# Reading an Antibody Interface on Ribosomal Protein uS15

The target is the small ribosomal subunit protein uS15, which binds ribosomal RNA. The binder is an antibody Fv with a heavy and a light chain.

Target sequence: MPITKEEKQKVIQEFARFPGDTGSTEVQVALLTLRINRLSEHLKVHKKDHHSHRGLLMMVGQRRRLLRYLQREDPERYRALIEKLGIRG

Starting binder sequence: VH: EVQLVQSGAEVKKPGDSLKISCKGSGYSFTFSYIGWVRQKPGKGLEWMGIIDAFNSDTRYSPSSLGQVSISVDKSISTAYLQWSSLKASDTAMYYCARLTQDVTDRGRYYYLAYWGQGTLVTVSS VL: QSVLTQPPSVSAAPGQKVTISCSGSNSKIENNYMSWYQQLPETAPKLLIYENSERASGIPDRFSGSKSGTSATLGITGLQTGDEADYYCGTWLVSEDLWVFGTGTKVTVL

Structure prediction before any mutation:
């Protein structure tokens, strides 16, 4: 099931660092987390969808790189973000 | 700070209905997975089930399926555990927990990073 | 319901080391991440160790975790009276989409 515009906008609004922020690390990681969660549920049902499984691993890798970047640049923002999202840092 | 605050202790009779709550703060409820854990007197921890607060998708342990209902109210960041008809064997301490997730090539993993203080439910005739 | 087996109890004098084992089938232990929980008397459990060996925030380094084959182990060095508690291992069983706890171990400080 694709992410709706409304779902995306709600997540952007929740994680934006300032009004109009659509591109900060927090917003990017939050949107990736929404997509990762949705795709993970899809794969529970469609276990042989290897294309989607590869896409999941690529998104997890992308999120990890963003988190490591944030961790190096601003450890306090990093810790707040992973705690807010409930994800492994 | 992340907090899970549960509703107060309950003393009930067999056949009574009950709904206990777990209110969260300090994190995104949108991205929350809330689990319920039971501990009968003098016994160990027993998993009851999990809810994805985003879409209300639930997964119950075999012993809890059809016995109890897990739900959320996103507007007040609260998860619920509900019985339509309590039994004496439901006497236990009930904990909620917010799970932290990790994703690997084999699927999603969880661990119970934050816990509520517990709600003691006593059911006696 | 699947169960992870722990010894019912272990004990040692203050300052000594205890270890607590957690074992189950290969699919439950060998390929899954283990976490450990401490439950002090009359309190909620708290996370000690996640992903086999990572300490949760604020947990002192005298608590350690490891996993080898079908067995996971929690170690507590420098045992203190405040460590007297019940300890549980736990894991998410990916193939079954369920959480399972170990049977629990009571640590007694002599």
């Amino acid at each position: 099931m694709p992410i709706t515009k409304e779902e995306k906008q709600k997540v952007i609004q929740e994680f934006a660092r300032f009004p109009g922020d659509t591109g900060s690390t927090e917003v990017q990681v939050a949107l990736l987390t929404l997509r990762i969660n949705r795709l993970s549920e899809h794969l529970k049902v469609h276990k042989k969808d290897h294309h989607s499984h590869r896409g999941l691993l690529m998104m997890v890798g992308q999120r990890r790189r963003l988190l490591r970047y944030l961790q190096r640049e601003d450890p306090e923002r990093y810790r707040a973000l992973i705690e807010k999202l409930g994800i492994r840092g | 700070e992340v907090q899970l605050v549960q509703s107060g202790a309950e003393v009930k009779k067999p056949g009574d209905s009950l709904k206990i709550s777990c209110k969260g703060s300090g994190y995104s409820f949108t991205f929350s997975y809330i689990g319920w854990v039971r501990q009968k007197p003098g016994k160990g921890l027993e998993w009851m089930g999990i809810i994805d607060a985003f879409n209300s998708d639930t997964r119950y342990s075999p012993s809890s399926l059809g016995q109890v209902s897990i739900s959320v109210d996103k507007s007040i960041s609260t998860a619920y555990l509900q019985w339509s008809s309590l039994k004496a064997s439901d006497t236990a301490m009930y904990y909620c927990a917010r799970l932290t997730q990790d994703v690997t090539d084999r699927g999603r993993y969880y661990y119970l990073a934050y816990w509520g203080q517990g709600t003691l439910v006593t059911v006696s005739s | 319901q699947s169960v992870l087996t722990q010894p019912p109890s272990v004990s040692a004098a203050p300052g000594q080391k205890v270890t607590i084992s957690c074992s189950g089938s290969n699919s439950k232990i060998e390929n899954n991440y283990m976490s450990w929980y401490q439950q002090l008397p009359e309190t909620a459990p708290k996370l000690l160790i996640y992903e086999n060996s990572e300490r949760a925030s604020g947990i002192p380094d005298r608590f350690s975790g490891s996993k080898s084959g079908t067995s996971a182990t929690l170690g507590i060095t420098g045992l203190q009276t405040g460590d007297e508690a019940d300890y549980y291992c736990g894991t998410w069983l990916v193939s079954e989409d369920l959480w399972v706890f170990g049977t629990g171990t009571k640590v007694t400080v002599l």

All the structures and binding outcomes discussed here are computed predictions, not measurements. Residues are numbered sequentially along each chain.

Where does the starting antibody sit? Mostly on helices of the target, with help from the loop around G86, I87 and R88. The heavy chain does most of the work. In CDR-H1, heavy F31 enters a nonpolar patch formed by the target's V11, F15, T33, L34 and L85, while heavy S28 and T30 hydrogen-bond to the target's E14. In CDR-H3, heavy R98 reaches the backbone of the target's E83 and K84, heavy Q101 bonds to N37 and the 86–88 loop, and heavy R108 pairs with E41. The light chain adds two salt bridges, E51 to the target's R88 and D97 to its K44. The site is rich in positive charge, with nonpolar patches in between.

Each mutant below is compared with the current lead, which changes only when a mutant is predicted to be better.

## 1. Light Y50S

Q: Would light Y50S disrupt binding to the target?

A: No, predicted binding looks undisturbed, and the lead stays as it was. Light Y50 is a framework residue beside CDR-L2 that only grazes the target's R88. Serine, much smaller, has no lasting contact at all. Presumably so slight a touch contributes little.

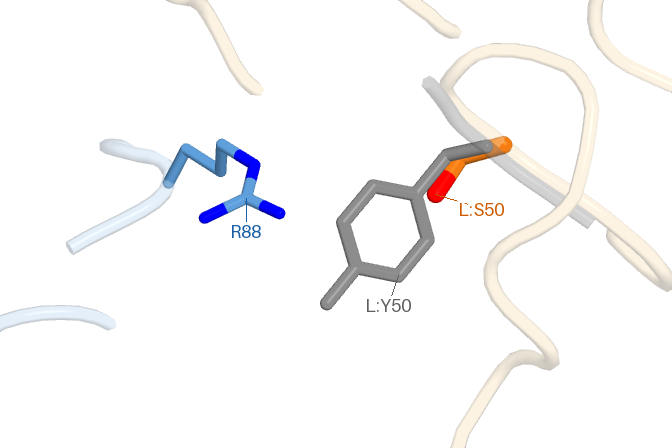
Light Y50S, with the old side chain in gray, the new one in orange and the target's R88 in blue. Only one of the repeated predictions is pictured each time, with dashes for its possible hydrogen bonds; a bond that most other predictions lack is treated as absent in the text.

## 2. Light E54K

Q: Is light E54K an upgrade?

A: No, a downgrade by prediction, so the mutation is dropped. Light E54, in CDR-L2, sits at the edge of the target's R88, and lysine puts a second positive charge there. Repulsion probably contributes. Elsewhere, heavy Q101 loses its contact with the target's I87, and heavy R108 its hydrogen bond to N37.

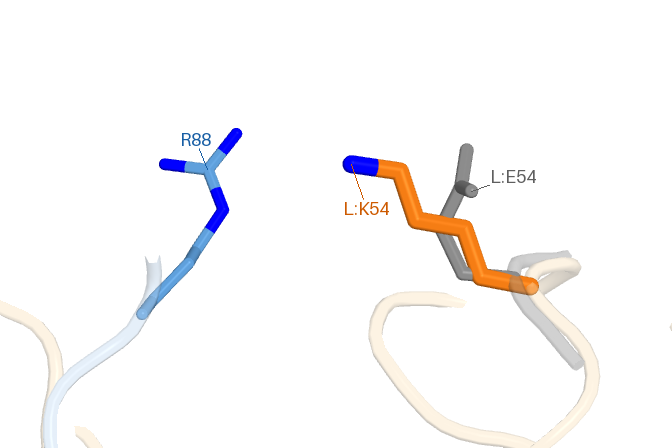
Light E54K beside the target's R88.

## 3. Heavy D102G/R108I

Q: Evaluate heavy D102G/R108I, two mutations in CDR-H3: better binder, worse binder, or equivalent?

A: Better binder, by prediction, and both mutations join the lead. Heavy D102 rests against the target's R88, and glycine keeps only a faint touch. Heavy R108 gives up a salt bridge with E41 and a hydrogen bond to N37, but also its place near the like-charged K44; isoleucine keeps the contact with S40. Relief from that repulsion may help, though the pair was tried together, so neither mutation can claim the credit.

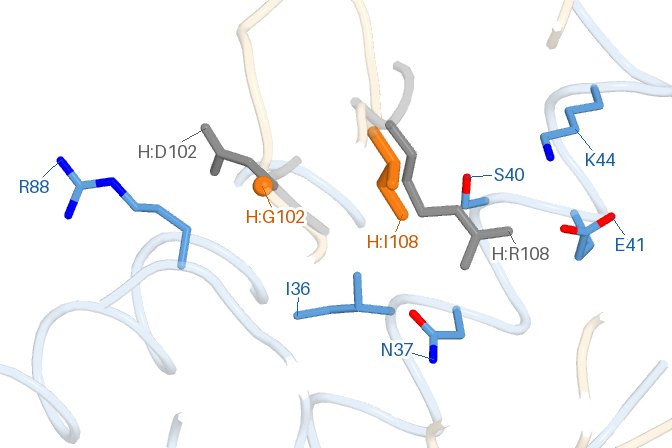
Heavy D102G and R108I, with the target's I36, N37, S40, E41, K44 and R88.

## 4. Heavy Q101F

Q: Rate heavy Q101F: helps, hurts, or neutral?

A: Hurts, and by a large predicted margin; the lead keeps glutamine. Heavy Q101, in CDR-H3, hydrogen-bonds to the target's N37, and its backbone pairs with G86 and R88. Phenylalanine lies against I36, N37 and S40 instead, those bonds vanish, and the whole binder shifts. A nonpolar ring cannot replace glutamine's hydrogen bonding, which is a likely part of the loss.

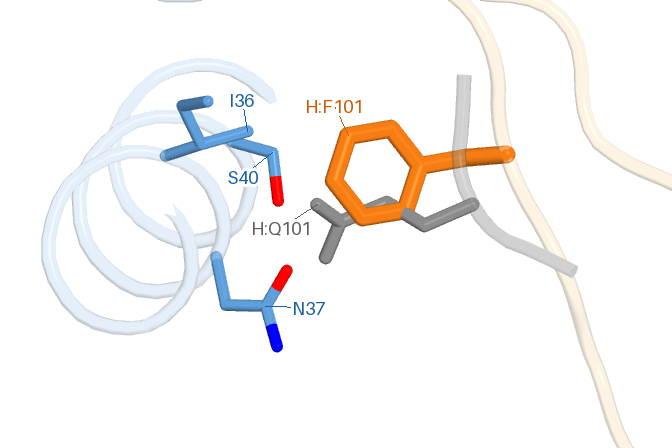
Heavy Q101F, the old binder laid onto the new pose, with the target's I36, N37 and S40.

## 5. Heavy F31M

Q: In a hypothetical where the current lead acquires heavy F31M, which direction would binding move?

A: Upward, most likely, and the mutation is carried forward. Heavy M31, in CDR-H1, still touches the target's F15, T33, L34 and L85. It lets go of V11, which heavy F54 now contacts. Heavy Q101 also gains a hydrogen bond to R63. Methionine is nonpolar and more flexible than phenylalanine, so it may simply suit this patch better.

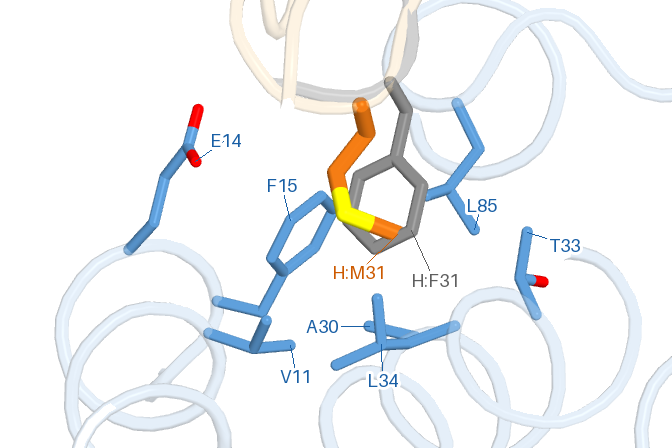
Heavy F31M, with the target's V11, E14, F15, A30, T33, L34 and L85.

## 6. Heavy M31H

Q: I'd be much obliged if you could tell me whether heavy M31H improves the affinity of this binder for the target.

A: No, predicted affinity drops, and by a lot, so methionine stays. Of the four target residues that heavy M31 touches, histidine keeps only L85. The hydrogen bond from heavy T30 to E14 goes too, and a new one from heavy Y33 to E41 does not make up for it. A polar ring is probably a poor match for a mostly nonpolar patch.

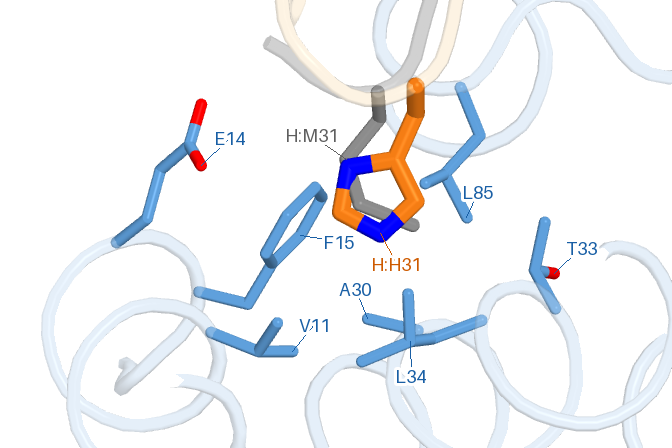
Heavy M31H, with the target's V11, E14, F15, A30, T33, L34 and L85.

## 7. Light D97Y

Q: Would light D97Y disrupt binding to the target?

A: No, it is predicted to enhance binding, and tyrosine enters the lead. This may surprise you, since light D97, in CDR-L3, has a salt bridge with the target's K44 that tyrosine cannot form. Light Y97 still rests against K44, and its larger aromatic surface may be worth more than the lost charge pair. Nearby, heavy Y33 gains a hydrogen bond to E41.

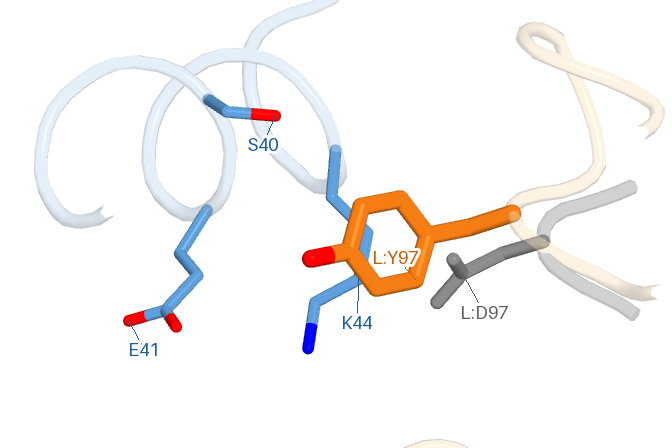
Light D97Y, with the target's S40, E41 and K44.

## 8. Heavy V103D

Q: Is heavy V103D an upgrade?

A: No, more of a sidegrade by prediction, and the lead is unchanged. Heavy V103, in CDR-H3, touches the target's V60. Aspartate keeps that contact and adds a salt bridge with R64. The gain in charge pairing is perhaps offset by placing a charged group against a nonpolar valine.

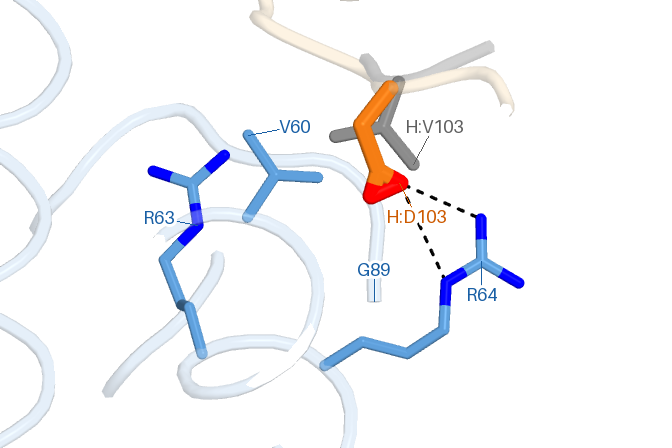
Heavy V103D, with the target's V60, R63, R64 and G89.

## 9. Heavy T30W/light S95D

Q: Evaluate heavy T30W/light S95D: better binder, worse binder, or equivalent?

A: Worse binder, by prediction, so neither mutation is kept. Heavy W30, in CDR-H1, keeps the hydrogen bond to the target's E14 and adds contacts with K10 and V11. Light D95, in CDR-L3, keeps its backbone bond to K47. But heavy S28 loses F15 and heavy F54 loses V11, so the bulky tryptophan may be disturbing its neighbours. The two mutations were not tested apart.

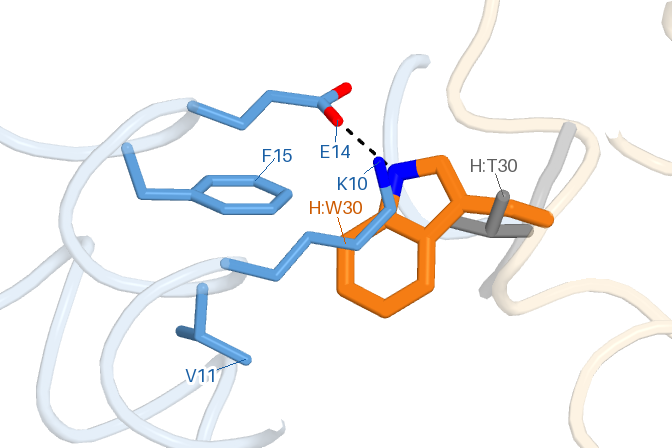
Heavy T30W, with the target's K10, V11, E14 and F15.

## 10. Light Y97K

Q: Rate light Y97K: helps, hurts, or neutral?

A: Hurts, by prediction, and tyrosine stays. Light K97 still touches the target's K44, but now two positive charges meet where an aromatic ring used to lie, a likely source of the loss. The hydrogen bond from heavy Y33 to E41 disappears as well.

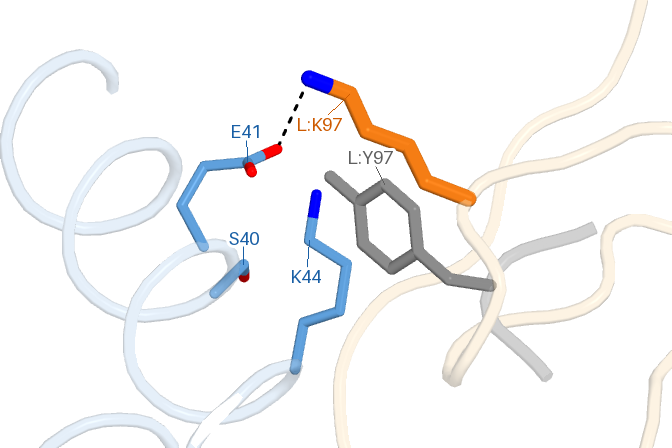
Light Y97K, with the target's S40, E41 and K44.

## 11. Heavy R106I

Q: In a hypothetical where the current lead acquires heavy R106I, which direction would binding move?

A: Probably nowhere; the prediction stays flat, and the lead keeps arginine. Heavy R106, in CDR-H3, meets the target's H53 through a hydrogen bond from its own backbone. Isoleucine keeps that bond, which suggests the side chain matters little.

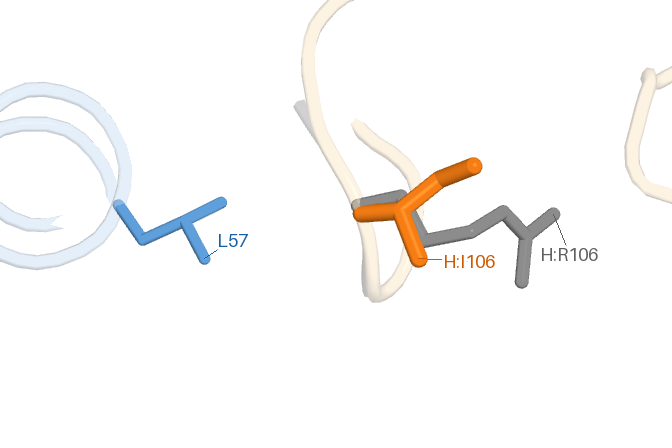
Heavy R106I, with the target's L57.

## 12. Heavy R59E

Q: I'd be much obliged if you could tell me whether heavy R59E improves the affinity of this binder for the target.

A: No, predicted affinity is steady, and the mutation is not adopted. Heavy R59, in CDR-H2, lies against the target's K44 despite the like charge. Glutamate turns that into a salt bridge, but the neighbouring heavy T58 loses its backbone hydrogen bond to K44. The two changes may cancel.

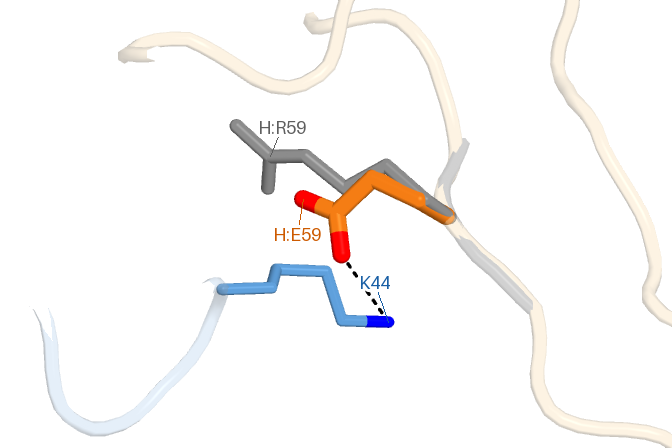
Heavy R59E beside the target's K44.

## 13. Heavy R106G

Q: Would heavy R106G disrupt binding to the target?

A: No, predicted binding looks undisturbed, and the lead stands. Glycine removes the side chain entirely, yet the backbone hydrogen bond to the target's H53 remains. As with isoleucine here, the backbone seems to be what counts.

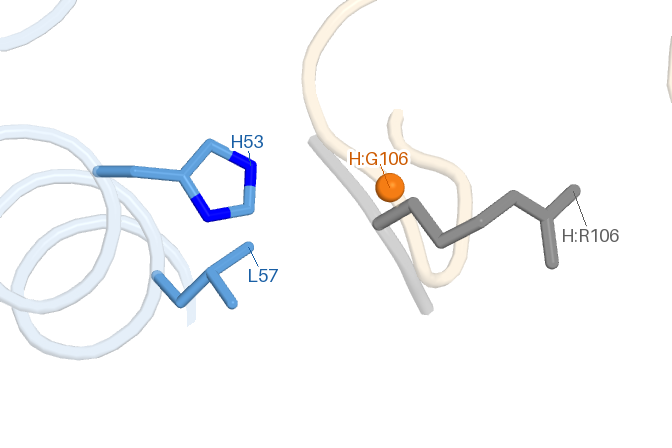
Heavy R106G, with the target's H53 and L57.

## 14. Heavy R98K/Y110F

Q: Is heavy R98K/Y110F an upgrade?

A: No, more of a sidegrade by prediction; neither mutation is carried forward. Heavy R98, in CDR-H3, hydrogen-bonds to the backbone of the target's E83 and K84, while lysine only brushes E83 and G86. Position 110 has no lasting target contact before or after. The contacts do not explain why losing those bonds costs so little.

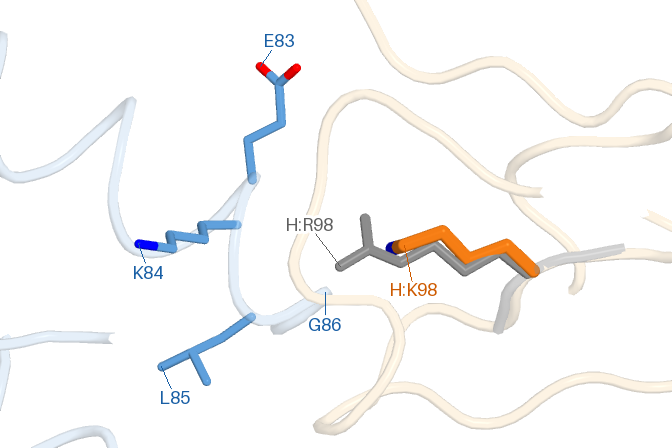
Heavy R98K, with the target's E83, K84, L85 and G86.

## 15. Light Y97R

Q: Evaluate light Y97R: better binder, worse binder, or equivalent?

A: Worse binder, by prediction, so tyrosine remains. Arginine touches the target's K44, as tyrosine does, but brings a like charge to it, which probably hurts. Heavy D57 also loses its salt bridge with K44.

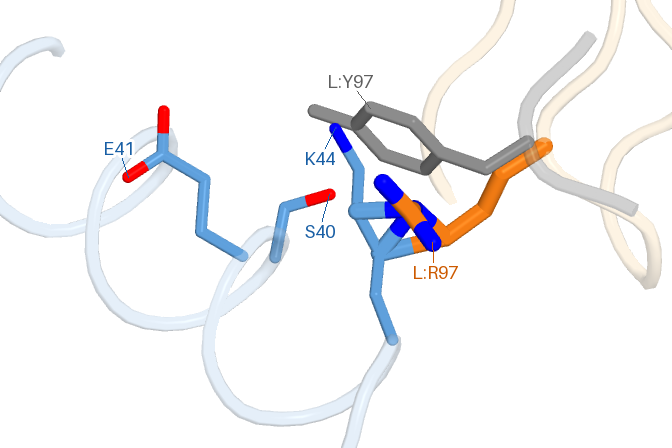
Light Y97R, with the target's S40, E41 and K44.

## 16. Heavy I108S

Q: Rate heavy I108S: helps, hurts, or neutral?

A: Hurts, by prediction, and isoleucine stays. Heavy I108, in CDR-H3, sits against the target's I36 and L56. Serine, small and polar, reaches neither and just brushes S40. Lost nonpolar contact is the likely reason.

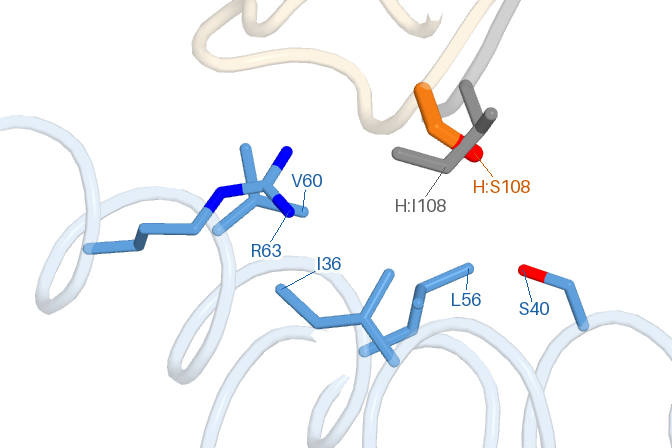
Heavy I108S, with the target's I36, S40, L56, V60 and R63.

## 17. Heavy Y111W/light E51Y

Q: In a hypothetical where the current lead acquires heavy Y111W/light E51Y, which direction would binding move?

A: Probably nowhere; the prediction stays flat, and neither mutation is adopted. Heavy W111, in CDR-H3, makes fuller contact with the target's R88 than tyrosine does, while light Y51, in CDR-L2, loses the slight touch that glutamate has there. One may offset the other, but they were only tried together.

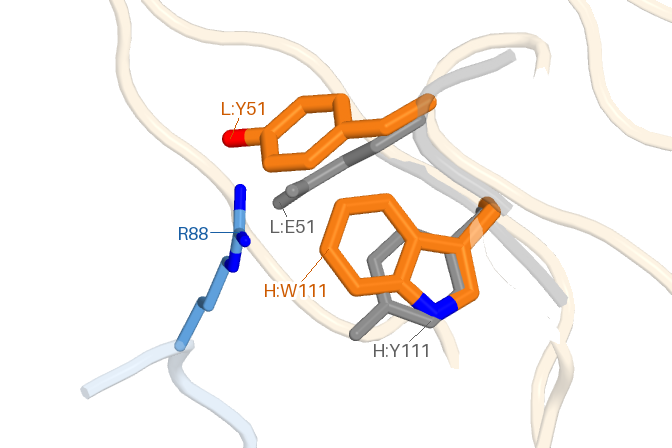
Heavy Y111W and light E51Y, with the target's R88.

## The final design

The best design is the lead set by light D97Y. It carries heavy F31M, D102G and R108I plus light D97Y, and is predicted to bind far better than the start.

Final binder sequence: VH: EVQLVQSGAEVKKPGDSLKISCKGSGYSFTMSYIGWVRQKPGKGLEWMGIIDAFNSDTRYSPSSLGQVSISVDKSISTAYLQWSSLKASDTAMYYCARLTQGVTDRGIYYYLAYWGQGTLVTVSS VL: QSVLTQPPSVSAAPGQKVTISCSGSNSKIENNYMSWYQQLPETAPKLLIYENSERASGIPDRFSGSKSGTSATLGITGLQTGDEADYYCGTWLVSEYLWVFGTGTKVTVL

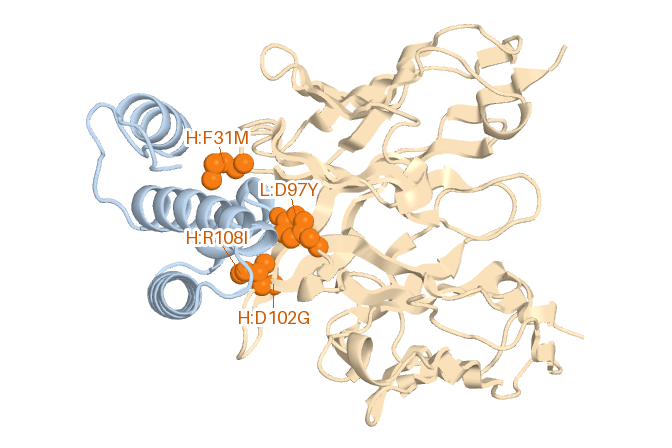
The whole final complex, target pale blue and binder pale orange, with side chains that differ from the start as orange spheres.

## What this target wants from a binder

The predictions favor a nonpolar side chain at heavy 31, facing the target's F15, T33, L34 and L85: methionine ranks above phenylalanine, and histidine falls far behind. They also favor isoleucine over serine at heavy 108, against I36 and L56. Its advantage over arginine is less certain, because that swap came with D102G.

Heavy Q101 looks like the polar anchor, bonding to N37 and the 86–88 loop, and phenylalanine there is costly. At light 97, beside K44, tyrosine outranks aspartate, lysine and arginine, so aromatic surface seems to matter more than charge pairing. Adding positive charge near K44 or R88 is best avoided at light 97 and light 54.

Other positions are forgiving. Heavy 106 appears to work through its backbone, and heavy 59 and 103 accept an acidic residue without gain. Heavy R98K is tolerated, at least alongside Y110F. Be wary of tryptophan at heavy 30, though its poor showing came together with light S95D.